Mutating a nanobody against a Flavobacteriaceae lipocalin-like protein

The target is a lipocalin-like domain-containing protein from Flavobacteriaceae: MKKLLYVLVIISLWTASNCSKIPENNDPIIGIWSKEEQNEKNSKLRQEWIFNDAYLGRHHQYQDNQKIVQTDFKWSQEEGVYTLTYPGTEMLNDKVRMQTAIDIEMLEDLQGNLFALRDSLWLCCD

The starting nanobody and initial parent, numbered sequentially along its chain: QVQLVESGGGLVQPGGSLRLSCAASGFTISDYYMGWFRQDPGKEREFVAALSWDGDSTAYADSVKGRFTISRDNAKNTLYLQMNNPKPEDTAVYYCARAKSSSGFSTGYGIDYWGQGTQVTVSS

Structure prediction before any mutation:
């Protein structure tokens, strides 16, 4: 019983490692994306998603410029749809598409609502 | 007019089961993230469970994992919380909530509507 579970855990770790070693990831989603909004009390919430080339990322939430959430996420892409999962947290998965309109790169959820905008300050430093 | 109406609360014995319902009107629940919160008197509302708009993702508070199940029936525009093996610490007022984003359940910024709540009491 426990030995079979042990083997399944080991196999899972191996397959995840092997998947991360498949071809070089040049996905256009790699980079920093952010969204800013205000609530009724003029408190400002800023969220950012930092996608890396290992199909992982970092998610931050700031309330009035103070970081209140910091968590990791995993991402994958299938047919232009990106799925973000937040293992070990109480956050639901997100599904988004990249959209571009006249020099503005954005992520939209599958219902067309704005999810985040690409952080242009990142690009100016390279 | 958006409304969320919870029902199905009441008295339940430990080890029993209870199913809460949240009937939604004025919107289609499959367009939104939906969730359940609970509150003891004098405390802040506590996250219980959430369901993504497409139904593919669920999240649960650690205290209810394996015992509670969130689900919905799109034809009835109704969200459910199946409470199996309830414990006395599950006693609370349970609220249905709607959000446009997953972060609404962690920060409260995205929750735009709450139900009025239904009392669940787990006796010993």
């Amino acid at each position: 019983m426990k030995k079979l579970l042990y083997v399944l855990v080991i196999i899972s770790l191996w397959t995840a490692s092997n998947c991360s070693k498949i071809p070089e990831n040049n996905d256009p989603i790699i980079g920093i994306w952010s969204k800013e909004e205000q609530n009724e009390k003029n408190s400002k919430l800023r969220q950012e998603w930092i996608f890396n080339d290992a199909y992982l990322g970092r998610h931050h939430q700031y309330q009035d410029n103070q970081k209140i959430v910091q968590t990791d996420f995993k991402w994958s892409q299938e047919e232009g749809v990106y799925t973000l999962t937040y293992p070990g947290t109480e956050m639901l998965n997100d599904k988004v598409r990249m959209q571009t309109a006249i020099d503005i790169e954005m992520l939209e959820d599958l219902q067309g609502n704005l999810f985040a905008l690409r952080d242009s300050l990142w690009l100016c430093c390279d | 007019q958006v409304q969320l109406v919870e029902s199905g609360g009441g008295l339940v014995q430990p080890g029993g089961s209870l199913r809460l319902s949240c009937a939604a009107s004025g919107f289609t629940i499959s367009d939104y993230y939906m969730g359940w919160f609970r509150q003891d008197p004098g405390k802040e509302r506590e996250f219980v469970a959430a369901l993504s708009w497409d139904g593919d993702s669920t999240a649960y508070a650690d205290s209810v994992k394996g015992r509670f199940t969130i689900s919905r029936d799109n034809a009835k525009n109704t969200l459910y919380l199946q409470m199996n093996n309830p414990k006395p610490e599950d006693t609370a007022v349970y609220y249905c909530a709607r959000a446009k984003s997953s972060s609404g359940f962690s920060t409260g910024y995205g929750i735009d509507y709450w139900g009025q709540g239904t009392q669940v009491t787990v006796s010993s």

All structures and changes in binding described here are computer predictions, not measurements.

How does a nanobody mutant with A59→W, S103→N and F105→I compare with the parent?

Result: It ranks lower. In the parent, A59 rests against target E90 and L92, S103 hydrogen-bonds to target Q47, and F105 also meets L92. The mutant has no reliable bound model, and the mutations cannot be judged separately. The parent is kept.

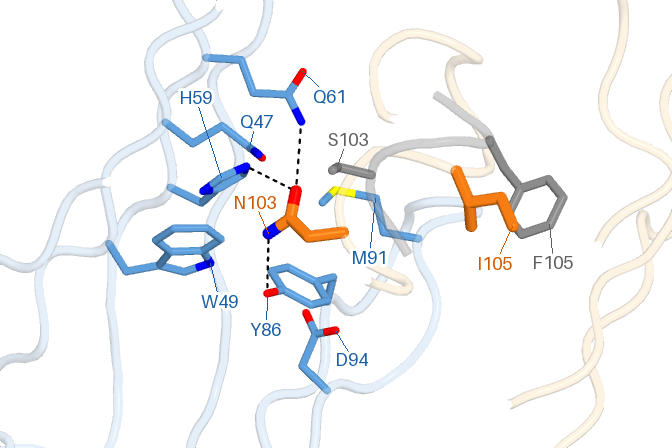
S103→N and F105→I near target Q47, M91 and D94, with old side chains gray, new ones orange and target residues blue. The close-ups each come from a single predicted structure, whose polar contacts are dashed; some don't hold up in repeat predictions, and the text doesn't count them.

What does Y109→N do in CDR3?

Result: The calculation disfavors it. Y109 lies against target N39, L45 and Q63 and hydrogen-bonds to S43 and Q63. Asparagine is still polar but probably too small to cover this surface. The mutant cannot be placed with confidence, so Y109 stays.

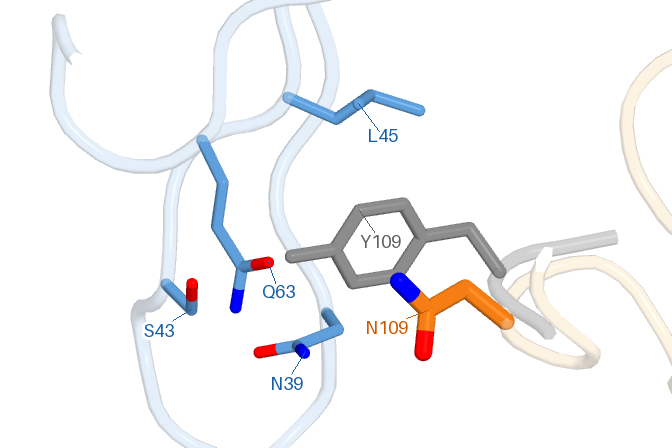
Y109→N overlaid on the parent's pose, with target N39, S43, L45 and Q63.

How does Y33→F in CDR1 fare?

Result: It is predicted to be advantageous. Phenylalanine keeps the ring contact with target L92 but gives up the hydrogen bond to target D94. That bond may not have repaid the cost of stripping water from the hydroxyl. This mutant becomes the parent.

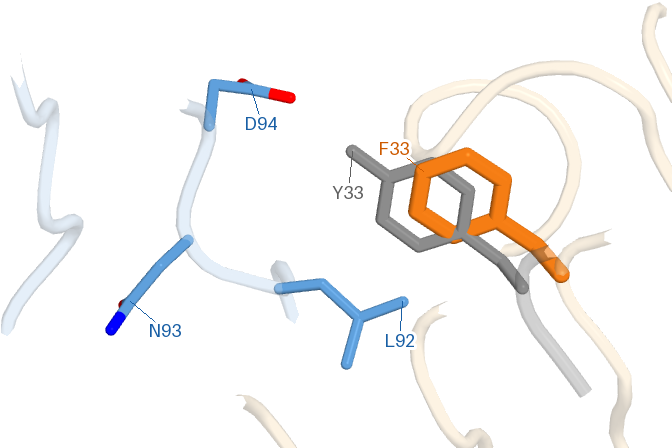
Y33→F beside target L92, N93 and D94.

What follows from combining A50→Y, A59→R and S103→N?

Result: The mutant ranks far lower and is dropped. The parent's alanines both touch target L92, A59 also meets E90, and S103 bonds to Q47. Larger side chains could crowd these close contacts, but no dependable pose emerges, and no single mutation can be blamed.

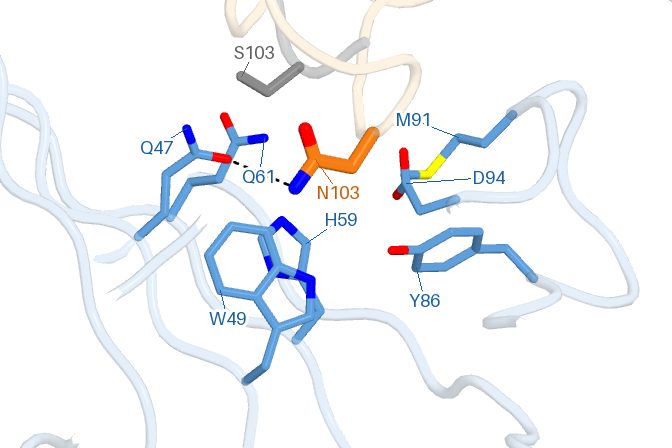
S103→N with target Q47, W49, Q61 and D94.

What does Y109→F do in CDR3?

Result: The calculation strongly favors it. The tyrosine's hydrogen bonds to target S43 and Q63 disappear, as does its packing against Q63. F109 instead lies along target E37, Q38, N39, S43, K44 and L45, with a backbone hydrogen bond to N39. Binder S103 also gains a hydrogen bond to target E37. Given the asparagine result, the ring seems to be what matters, and it may settle better without a hydroxyl. F109 joins F33 in the parent.

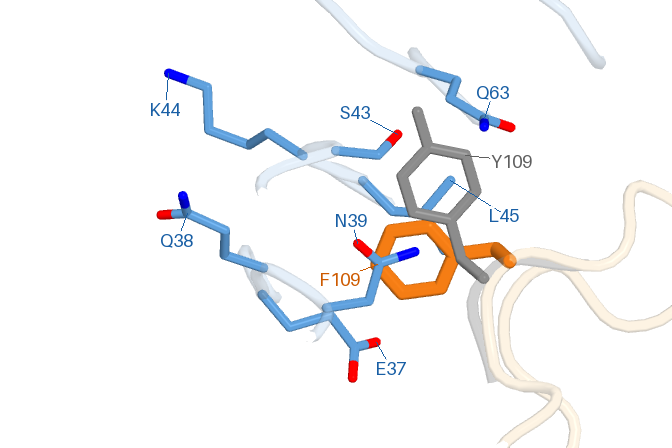
Y109→F with target E37, Q38, N39, S43, K44, L45 and Q63.

How does S52→L in CDR2 compare?

Result: It is predicted to be very damaging. S52 only grazes target L92, and the leucine mutant yields no trustworthy complex. There may be too little room for a larger side chain, or serine may help shape the loop. S52 is retained.

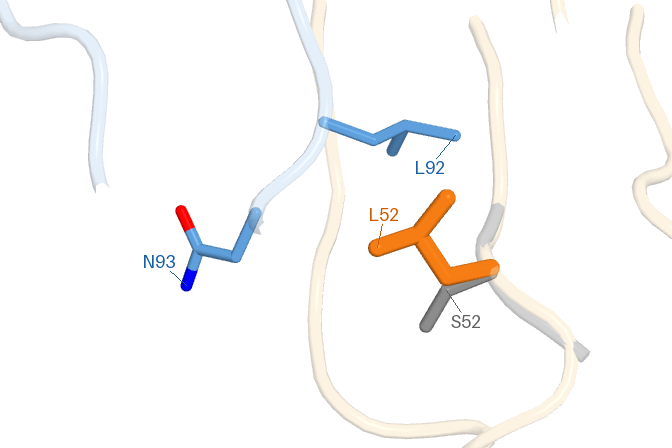
S52→L superimposed on the parent's pose, near target L92 and N93.

What happens with D31→G, S52→N and S103→A together?

Result: This mutant falls far below the parent and has no reliable pose. D31 bonds to target Q111 through its backbone, which glycine could in principle still do, and S52 lightly brushes L92. Alanine cannot make the hydrogen bonds of S103 to target E37 and Q47. That loss is a plausible contributor, though it is not isolated. None of these mutations is kept.

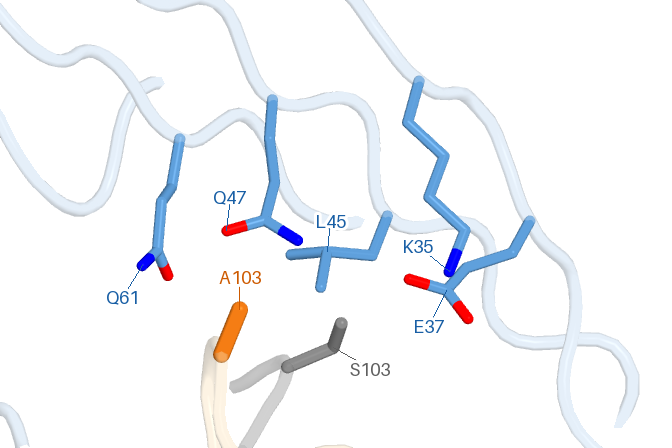
S103→A overlaid on the parent's pose, with target E37, L45 and Q47.

What is the effect of A50→I in CDR2?

Result: It is strongly disfavored and is discarded. Isoleucine still touches target L92, but binder W53 loses target L110, and binder D54 and D56 lose their salt bridges to target K95. New contacts from binder S102, S103 and T107 to target L92, W49 and Q61, respectively, do not compensate. The extra bulk probably shifts CDR2 out of position.

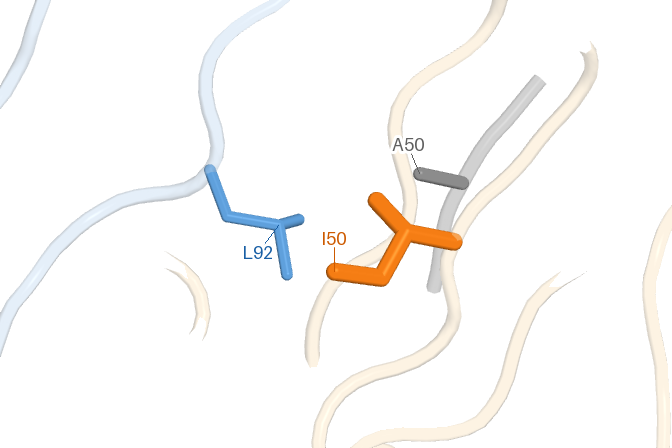
A50→I against target L92.

How does a mutant with D56→Q, S103→H and F109→T fare?

Result: It ranks much lower, so the parent stands. Glutamine lacks the charge that pairs D56 with target K95. Histidine is bulkier than the serine bonded to target E37 and Q47, and threonine lacks the ring that spans the target's N39 and L45 patch. Any of these could matter, and the binding mode is too uncertain to say which.

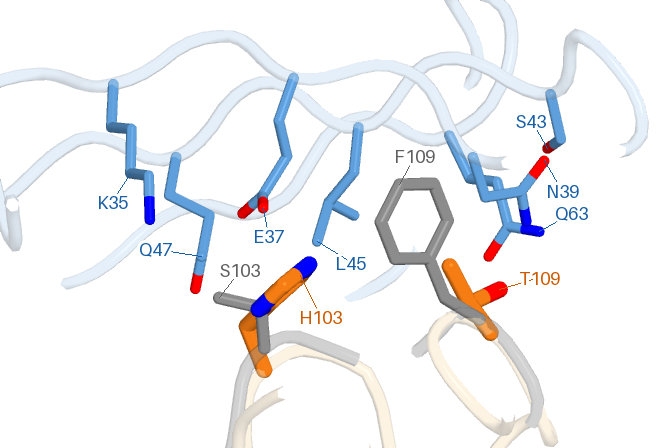
S103→H and F109→T laid onto the parent's pose, with target E37, N39, L45 and Q47.

What does L51→D do in CDR2?

Result: The calculation finds it very damaging, and L51 stays. Either residue makes only glancing contact with target L92. Elsewhere, binder A50 loses L92, and binder S103 and F109 lose target E37, while binder D56 and S102 gain packing on target K95 and L92, respectively. This position usually faces into the nanobody's core, so a charge here may disturb the support for the binding loops.

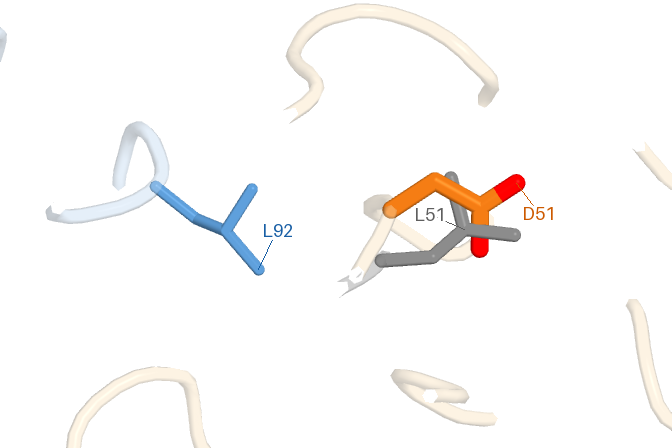
L51→D near target L92.

How does S103→K in CDR3 compare?

Result: It ranks far lower. Lysine trades the serine's hydrogen bonds to target E37 and Q47 for packing on Q47, Y86 and M91 and a salt bridge to D94. Binder S102 gains contact with target L92, but binder A59 loses target E90, and F109 loses both target E37 and its backbone bond to N39. The long side chain seems to reach its new partners at the expense of the surrounding fit. The parent keeps S103.

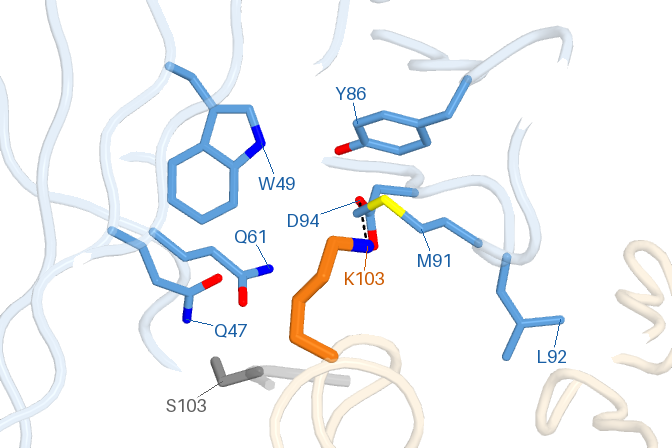
S103→K with target Q47, Y86, M91 and D94.

What follows from combining S102→N, T107→N and G110→A in CDR3?

Result: The combination is favored. N102 preserves the serine's hydrogen bond to target D94, while also packing against L92 and bonding to its backbone. N107 exchanges the threonine's hydrogen bond to target Q63 for contact with I68. Binder position 110 has no persistent target contact before or after, and binder A59 shifts from target E90 to M91. The added contacts of N102 could explain the gain, but no mutant tests it alone. All three mutations enter the parent.

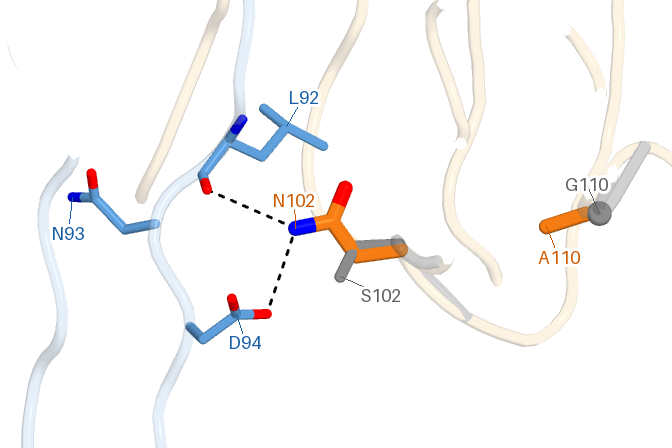
S102→N and G110→A, with target L92, N93 and D94.

What happens with S103→Y, N107→A and F109→L together?

Result: The mutant is heavily disfavored and is set aside. Tyrosine is much larger than the serine bonded to target E37 and Q47, alanine offers less surface to target I68, and leucine replaces the flat ring along target N39 and L45. With no convincing model of the complex, their separate effects remain unknown.

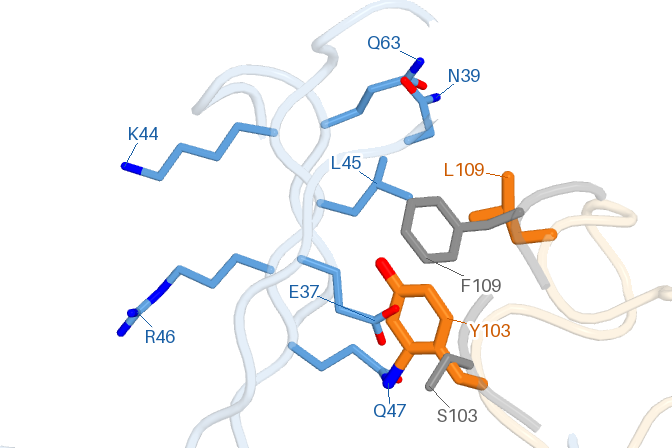
F109→L and S103→Y with target E37, N39, L45 and Q47.

How does a mutant with S57→F, T58→R and F109→L fare?

Result: It ranks well below the parent, a large drop, and is not carried forward. S57 touches target N93 and hydrogen-bonds to its backbone, a bond phenylalanine's side chain cannot make. T58 only skims target L92, and F109→L again removes the ring. The pose is unresolved, and leucine cannot be singled out because it is never tested alone.

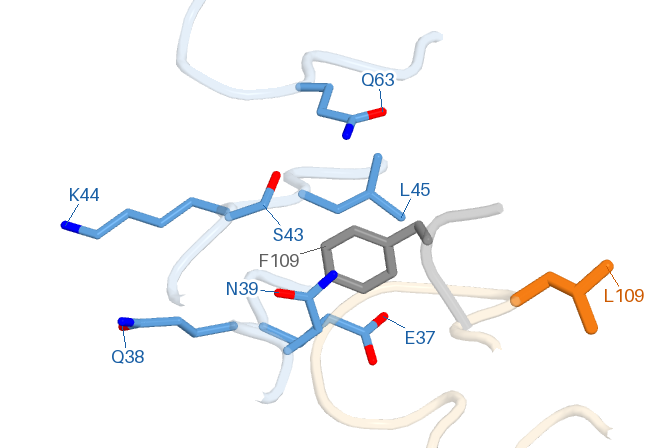
F109→L superimposed on the parent's pose, with target E37, N39, K44 and L45.

What is the effect of G104→L in CDR3?

Result: It is predicted to be severely damaging, and G104 stays. Glycine makes only faint contact with target L45 and Q61, and the mutant cannot be positioned reliably. Leucine may not fit, or the loop may need a backbone turn that glycine makes easily.

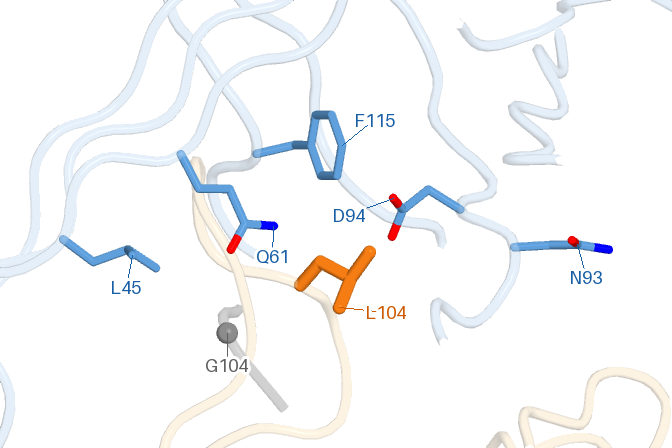
G104→L overlaid on the parent's pose, with target L45, Q61 and D94.

The best design carries Y33→F, S102→N, T107→N, Y109→F and G110→A, and ranks far higher than the start, with a confidently predicted interface: QVQLVESGGGLVQPGGSLRLSCAASGFTISDYFMGWFRQDPGKEREFVAALSWDGDSTAYADSVKGRFTISRDNAKNTLYLQMNNPKPEDTAVYYCARAKSNSGFSNGFAIDYWGQGTQVTVSS

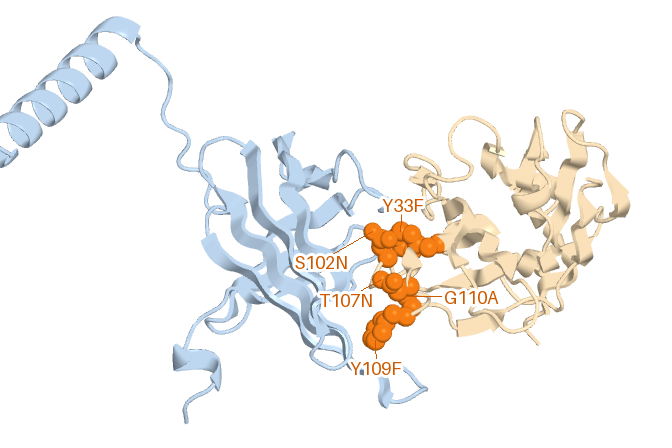
The final complex, with the target pale blue, the binder pale orange and side chains that differ from the start as orange spheres.

For this target, the predictions favor a close fit around its L92, supplied by binder F33, the small A50 and A59, and N102, which also bonds to target D94. They favor phenylalanine at binder 109 along the target's E37 to L45 stretch, and a small hydrogen-bonding serine at 103 facing target E37 and Q47. At both 33 and 109, phenylalanine outranks tyrosine despite the lost hydroxyl bonds.

The best model also retains acidic D54 and D56 against target K95, S57 at target N93, W53 on target L110 and Q111, and N107 on target I68, though none of these is tested alone. The calculation disfavors added bulk at binder 50, 52 and 104, a negative charge at 51, lysine at 103 and asparagine at 109. A residue that scarcely touches the target is not necessarily free to change, and a new salt bridge may not repay a disturbed fit nearby.